# Fitting a helical minibinder to a loop-rich face of a poly [ADP-ribose] polymerase

How can straight helices complement a surface made mostly of loops, where exposed aromatic rings lie among charged side chains and backbone groups? Covering the rings sheds water favorably, but any polar group buried along the way needs a new partner. That was the problem posed by this site on a poly [ADP-ribose] polymerase from Agaricomycetes. All structures and binding outcomes described here came from a prediction model, not from experiments.

Target sequence, possibly a single domain of the protein: MSRQQVKARVGDCAEQYLFHGTRRACHIGDDNNNLNPCNNPDCFFCSILKCSFSMAHVGAHEMFGKGIYTSSCSSKADGYVWNWHMHSHKHTMFLSNVVTGRVQPLYTPDQNRTAPDSGFDSTEGMTTANGGSVQYPETIVYREDAILPSVVVVYTRQQK

Starting binder, 90 residues: MSSAERLLRAVDALMEEGVSPEERARRLRAAKDALEDIDPEADREALEEFEKRLKEYVKKLKAAGADPEYVQQVKRVLEIAEEMLEALKQ

Predicted complex (target, then binder):
Amino acid sequence: MSRQQVKARVGDCAEQYLFHGTRRACHIGDDNNNLNPCNNPDCFFCSILKCSFSMAHVGAHEMFGKGIYTSSCSSKADGYVWNWHMHSHKHTMFLSNVVTGRVQPLYTPDQNRTAPDSGFDSTEGMTTANGGSVQYPETIVYREDAILPSVVVVYTRQQK
Amino acid sequence: MSSAERLLRAVDALMEEGVSPEERARRLRAAKDALEDIDPEADREALEEFEKRLKEYVKKLKAAGADPEYVQQVKRVLEIAEEMLEALKQ
């Protein structure tokens, strides 16, 4: 289902800009001479840049099931960022446009989930401060057409 | 210290008991960084031992009823190591 079909289905769809971390297998973003997406199929970052998000690259049994994980907190998204078979002190993530729609709160892990419950369009892992099970909020969509990459963030992780 | 030595020291440090939540998070980041820095082919033996020890650690955490989010964070690192080893078979 396309993004237009999803938006049409939910009507007053909510959209947010949320961070998404993924695997990078090339040096895209490391400097001004490395700005073109690569063709390496193991570079999920470049695959998303070229073809948008795919359910083929999602983890099978994350805390709230098989979906595309995002967060308002970049430090949470960084937990999903990996430099794969390449060495660089720089890392990349996306700030993505996410069609969240009606958000289902999830308070406990549900690793076998593949979709929100009927009547919802996305899920949110609630923080422990709000009675849930995660330190930082997570928003999960279970459809690749609910999210588009928008901004590339290039950063270094703090040493020690 | 070699990247292989850093990797094995990082997993041993992660498995120590009596460590504060903040220090445990720091050690997990160090293990993650160490894993990113190895050459899977050249450091294959250390990677295999890292995967073995981390797999045992996940089992211990589950048996102890550890925080599910922390268990998932450790499992994510383990899954990367497993993928690296699987890629070497091809």

The binder met the target mainly through helices 2 and 4. Each mutant was built on the running best and compared with it. Mutations always refer to the binder.

## The loop after helix 2, and the face of helix 4

The first mutation, I38->L, altered a loop residue that only grazed target H87. Predicted binding was unchanged, and the starting design remained the running best. Leucine made the same glancing contact, so the branching of this side chain probably mattered little.

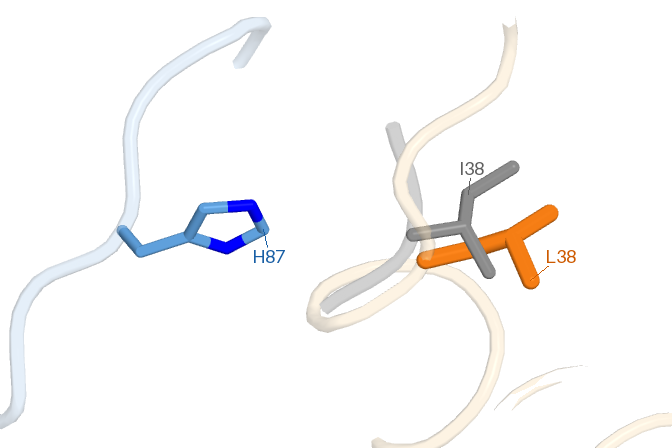
I38->L near target H87, with the old side chain in gray, the new one in orange and target residues in blue. In every panel, a dashed line is a polar contact in that particular model; only those that persist from model to model count as bonds in the text.

E83->L replaced a helix 4 glutamate that formed a salt bridge with target R23 and rested against target W84. The predicted effect was neutral, and glutamate stayed. Leucine gave up the bridge but still touched the tryptophan. An exposed ion pair competes with water, so nonpolar contact may have been enough to offset its loss.

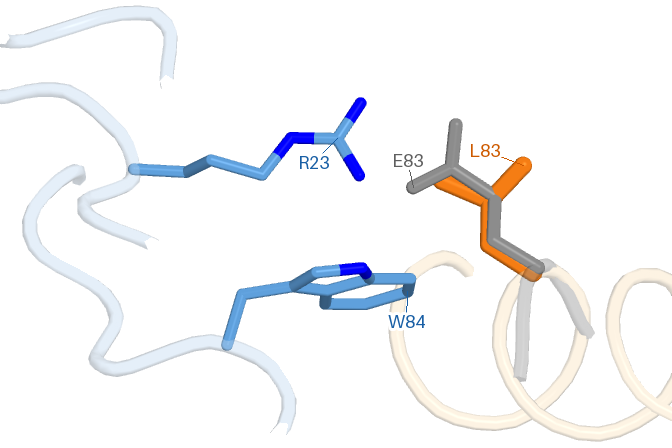
E83->L with target R23 and W84.

Q72->F and I80->G came together on helix 4. The glutamine had hydrogen-bonded to target E62 and Q111 and leaned on E62 and M63, while the isoleucine had lain against target W82 and W84. The pair was predicted to stabilize the complex, and this mutant became the running best.

F72 made van der Waals contact with target E62, M63 and Q111. G80 hardly reached the tryptophans, and binder M84 gained a contact with target H85. The ring may have covered its patch better, or removing the isoleucine may have let the helix settle differently. Neither mutation was tested alone, so neither could take the credit.

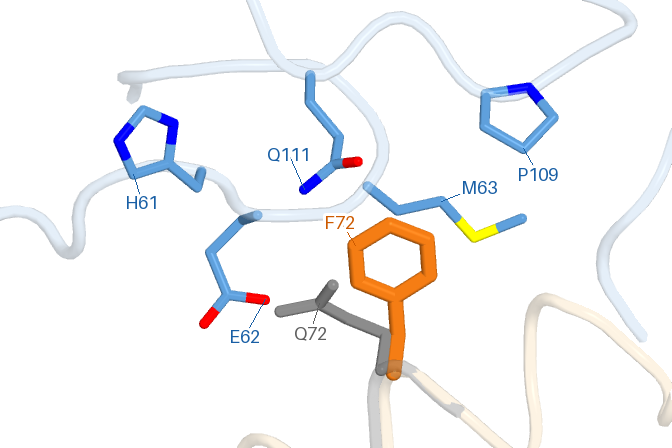
Q72->F among target H61, E62, M63, P109 and Q111.

E83->K reversed the charge of the glutamate that paired with target R23 and touched W84. This mutant was inferior by the score and was dropped. Lysine kept the W84 contact, and binder K75 newly met target H61, but the salt bridge was gone. Since leucine had lost that bridge harmlessly, the likelier problem was a positive charge in the arginine's neighborhood.

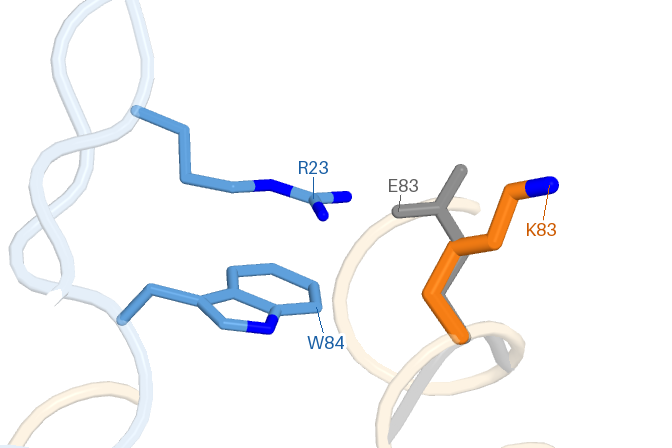
E83->K beside target R23 and W84.

E79->R changed a helix 4 glutamate that sat close to another acid, target E62. Predicted binding stayed about level, and the mutation was not kept. Arginine removed the like-charge pairing but only brushed target A60 and H61, forming no salt bridge. The original repulsion had probably been weak.

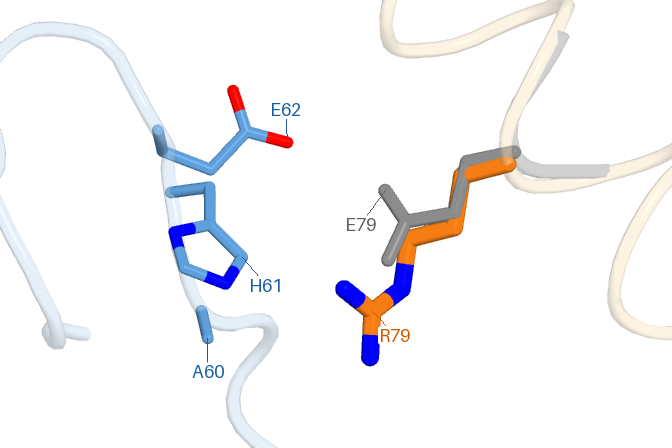
E79->R near target A60, H61 and E62.

## Helix 2 and the two ends of helix 4

E36->L altered a helix 2 glutamate with several partners on the target. It lay against W82 and N83, hydrogen-bonded to the N83 backbone and to H91, and formed a salt bridge with R157. The mutation was predicted to destabilize the complex severely and was discarded. The model could no longer place the binder reliably, so there were no new contacts to interpret. Leucine can make none of those polar bonds, which plausibly explained the loss.

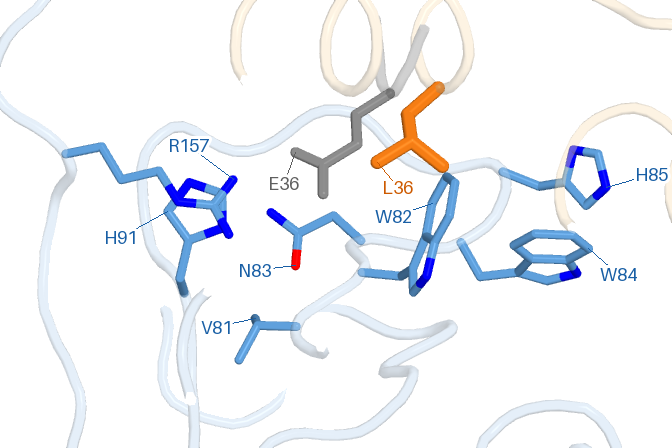
E36->L with target V81 through H85, H91 and R157.

A87->R lengthened a residue near the end of helix 4 that had no consistent target contact. The score hardly moved, and alanine stayed. Arginine formed a salt bridge with target D42 but also approached the positive target R23, so attraction and repulsion may have cancelled.

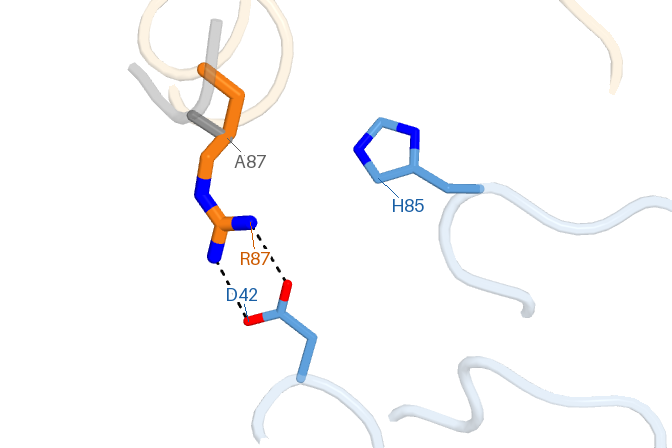
A87->R near target D42 and H85.

At the other end of that helix, E69->K replaced a glutamate that paired with target K76, hydrogen-bonded to the backbone of target Q135 and nestled against target M63 and V134. The predicted effect was strongly negative, and the mutant was rejected. No trustworthy binding arrangement emerged. Lysine would have faced another lysine and could not accept a backbone hydrogen bond, so this spot probably called for an acid.

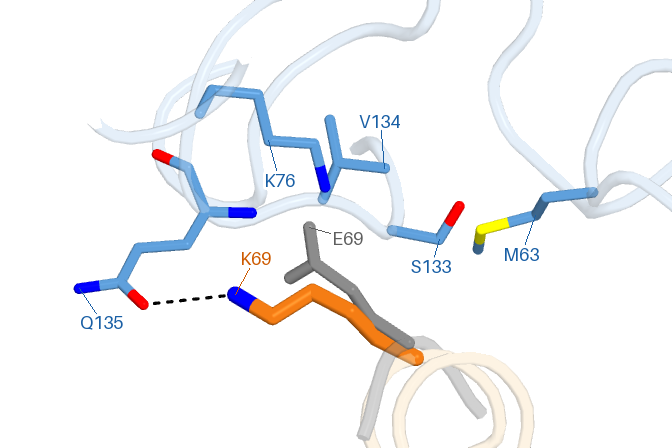
E69->K with target M63, K76, S133, V134 and Q135.

E83->F put an aromatic ring in place of the glutamate between target R23 and W84. Predicted binding was reduced, so the running best stood. Phenylalanine touched W84 and lost the salt bridge, just as leucine had, and the contacts did not explain their different outcomes. The larger, stiffer ring may have fitted less well, although leucine had been tested in the starting design.

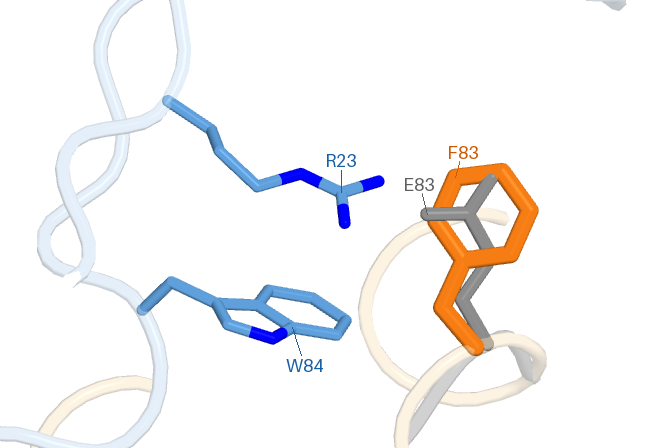
E83->F next to target R23 and W84.

E36->D was combined with A87->L. The first shortened the glutamate that engaged target W82, N83, H91 and R157, and the second enlarged an alanine with no regular partner. The mutant was far inferior by the score and was set aside.

D36 kept the R157 salt bridge and some contact with N83, but lost both hydrogen bonds and the W82 contact. L87 lay against target W84 and H85, while binder R76 lost its hydrogen bond to target Y80. Aspartate's shorter reach was a plausible cause, though the leucine could not be cleared.

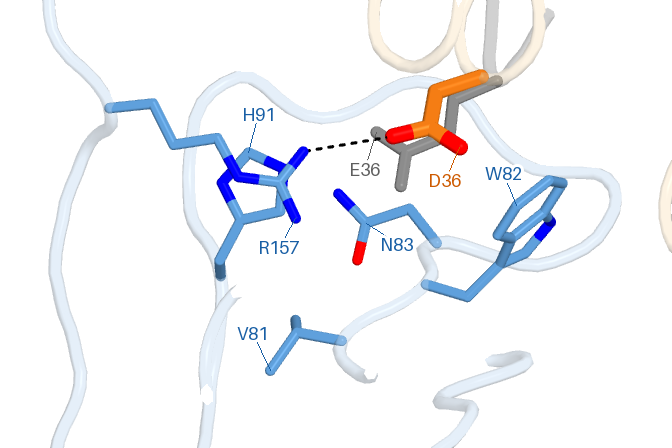
E36->D with target V81, W82, N83, H91 and R157.

K32->E and E83->Q changed one charge on each helix. The lysine had hydrogen-bonded to the backbone of target G79 and V81 and lain along target W82, close to the like-charged R157. The glutamate had contacted target R23 and W84. Together the mutations were predicted to destabilize the complex, and neither was kept.

E32 found no lasting partner. Q83 still touched W84 and now hydrogen-bonded to R23, and binder M84 gained contact with target W82. Lysine can donate hydrogen bonds to backbone carbonyls and glutamate cannot, which made position 32 the likelier, though unproven, source of the loss.

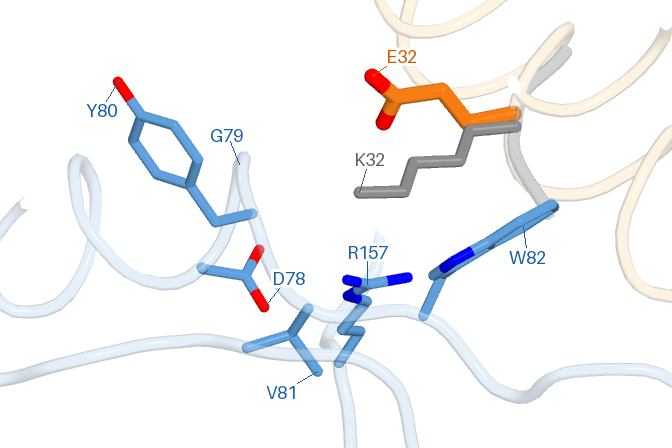
K32->E with target D78 through W82 and R157.

A87->E placed an acid where alanine had made no sustained contact. Predicted binding was improved, and this mutant took over as the running best. E87 rested on target H85 and hydrogen-bonded to it, while binder M84 lost its own contact with that histidine. The new bond apparently outweighed the nearness of the negative target D42. Arginine had paired with D42 without benefit, suggesting that H85 was the more useful partner.

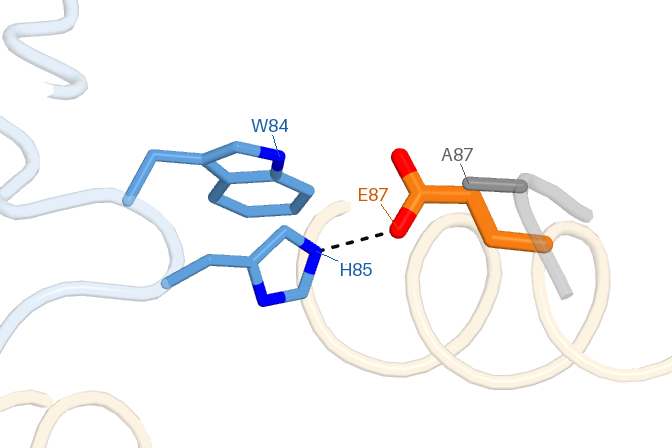
A87->E beside target W84 and H85.

## The start of helix 4 and the preceding loop

E69->D shortened the acid that contacted target M63, K76, V134 and Q135. The predicted effect was negligible, and glutamate was retained. Aspartate preserved the K76 salt bridge, the Q135 backbone bond and the V134 contact. It lost M63, and binder R76 came near target K76. Taken with the lysine result, this suggested that the carboxylate mattered more than side-chain length here.

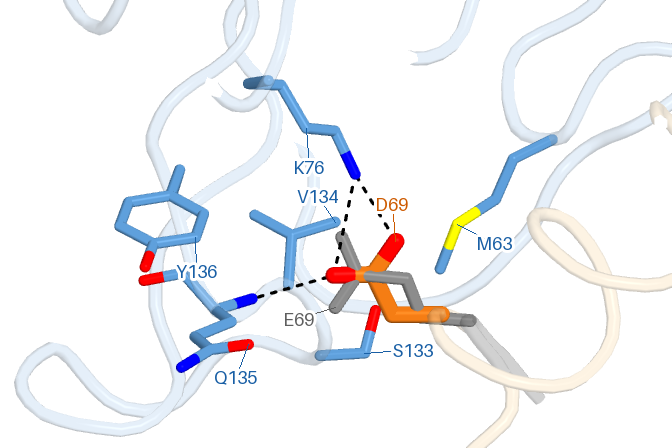
E69->D with target M63, K76 and S133 through Y136.

D67->E extended a loop aspartate that only skimmed target S133. The mutant was about equal by the score and was not carried forward. Glutamate had no persistent target contact, consistent with a position at the fringe of the interface.

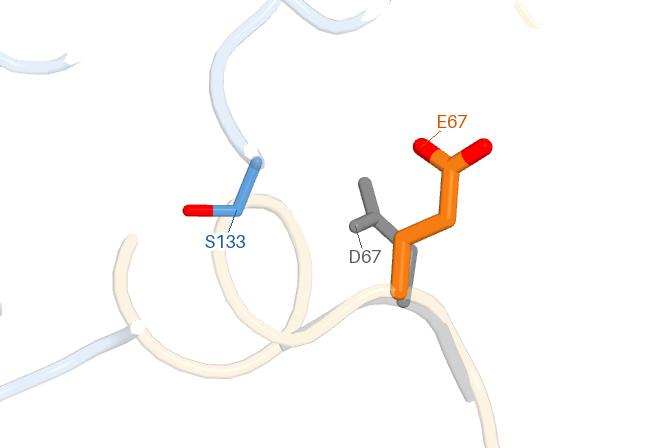
D67->E near target S133.

## Along helix 2

R29->D and E36->H were made together. In the running best, binder R29 lay against target R157 and hydrogen-bonded to the backbone of target Q158, while E36 engaged target W82, N83, H91 and R157. Predicted binding was sharply reduced, and both mutations were discarded. The model found no dependable placement for the binder. Histidine lacks glutamate's negative charge, and aspartate lacks arginine's reach and hydrogen-bond donors, so either could have been responsible.

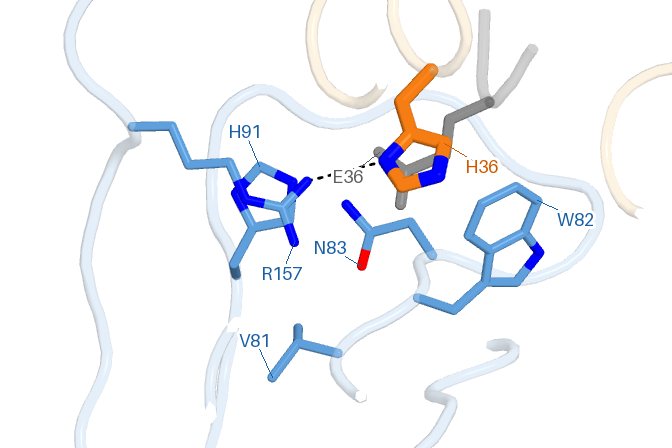
E36->H with target V81, W82, N83, H91 and R157.

E36->Y exchanged that same helix 2 glutamate for a large aromatic residue, and the accompanying E87->D shortened the acid bonded to target H85. The predicted effect was heavily negative, leaving the running best in place.

Y36 lay against target W82 and W84 but made none of glutamate's polar bonds, and D87 no longer held on to the target. Binder R29 gained a salt bridge with target D78, and binder K32 moved away from R157. Binder L35 lost target W82, and binder R76 lost its bond to target Y80. These scattered changes suggested a shifted binder, with the blame not separable between the two mutations.

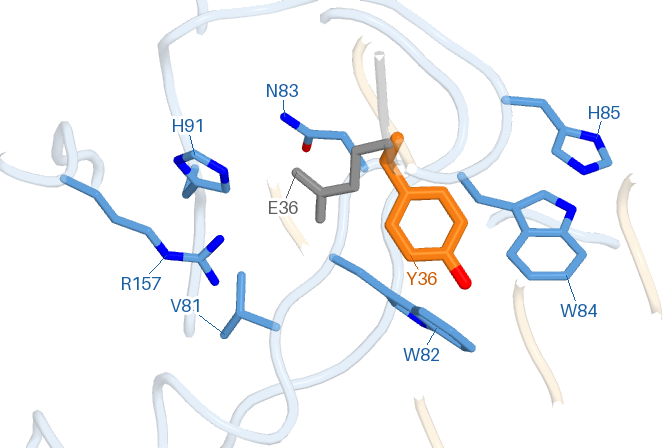
E36->Y with target V81 through H85, H91 and R157.

## The patch around target M63 and P109

P68->V and F72->M altered neighboring turns of helix 4, where proline touched target P109 and phenylalanine covered target E62, M63 and Q111. Predicted binding was essentially unchanged, and neither mutation was adopted. V68 still met P109, while M72 retained only E62. Unless the two effects offset each other, this patch seemed to accept more than one nonpolar shape.

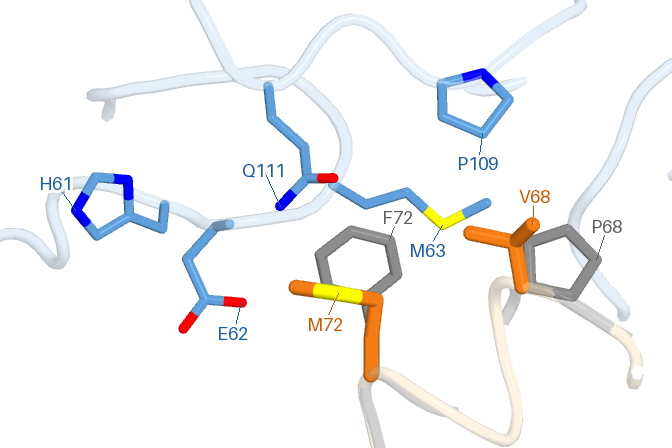
F72->M and P68->V with target H61, E62, M63, P109 and Q111.

## The whole interface

The best design overall carried Q72->F, I80->G and A87->E. It was far superior to the starting design by the score, and its interface was modelled with confidence.

Final binder: MSSAERLLRAVDALMEEGVSPEERARRLRAAKDALEDIDPEADREALEEFEKRLKEYVKKLKAAGADPEYVFQVKRVLEGAEEMLEELKQ

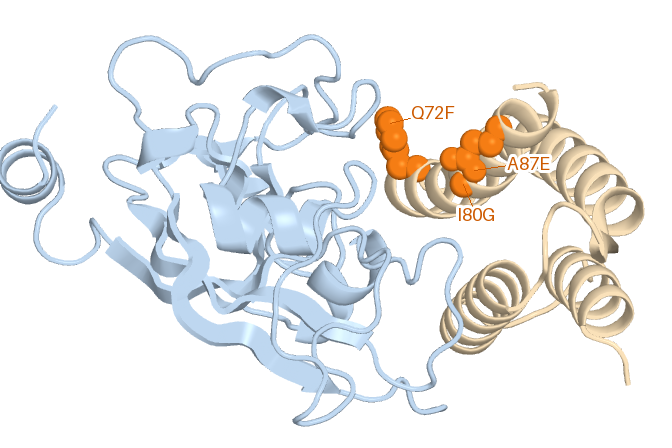
The final complex, with the target in pale blue, the binder in pale orange and side chains that differ from the start as orange spheres.

## What this target wants from a binder

The predictions favored two acidic anchors. Binder position 36 did best as glutamate, able to reach the target's N83 backbone, H91 and R157 at once. Every mutant that replaced it fared far worse, although only leucine was tested alone. Position 69 accepted either glutamate or aspartate opposite target K76 and the Q135 backbone.

Around these anchors, the models favored glutamate at binder position 87 for target H85, and F72 together with G80, with methionine at 72 tolerated alongside V68. Position 83 took glutamate or leucine against target W84. Binder R29 and K32 appeared worth keeping for their bonds to the target backbone, on the evidence of double mutants. Binder D33, L35, R76 and M84 also contacted the target but were never varied, while the swaps tried at 38, 67 and 79 made little difference.

The predictions argued against giving up the polar network at 36, placing lysine at 69 or 83, and putting phenylalanine at 83. They also cautioned against judging by charge pairs alone, since a new salt bridge at 87 brought no predicted gain, while a hydrogen-bonding acid there helped despite a like charge nearby.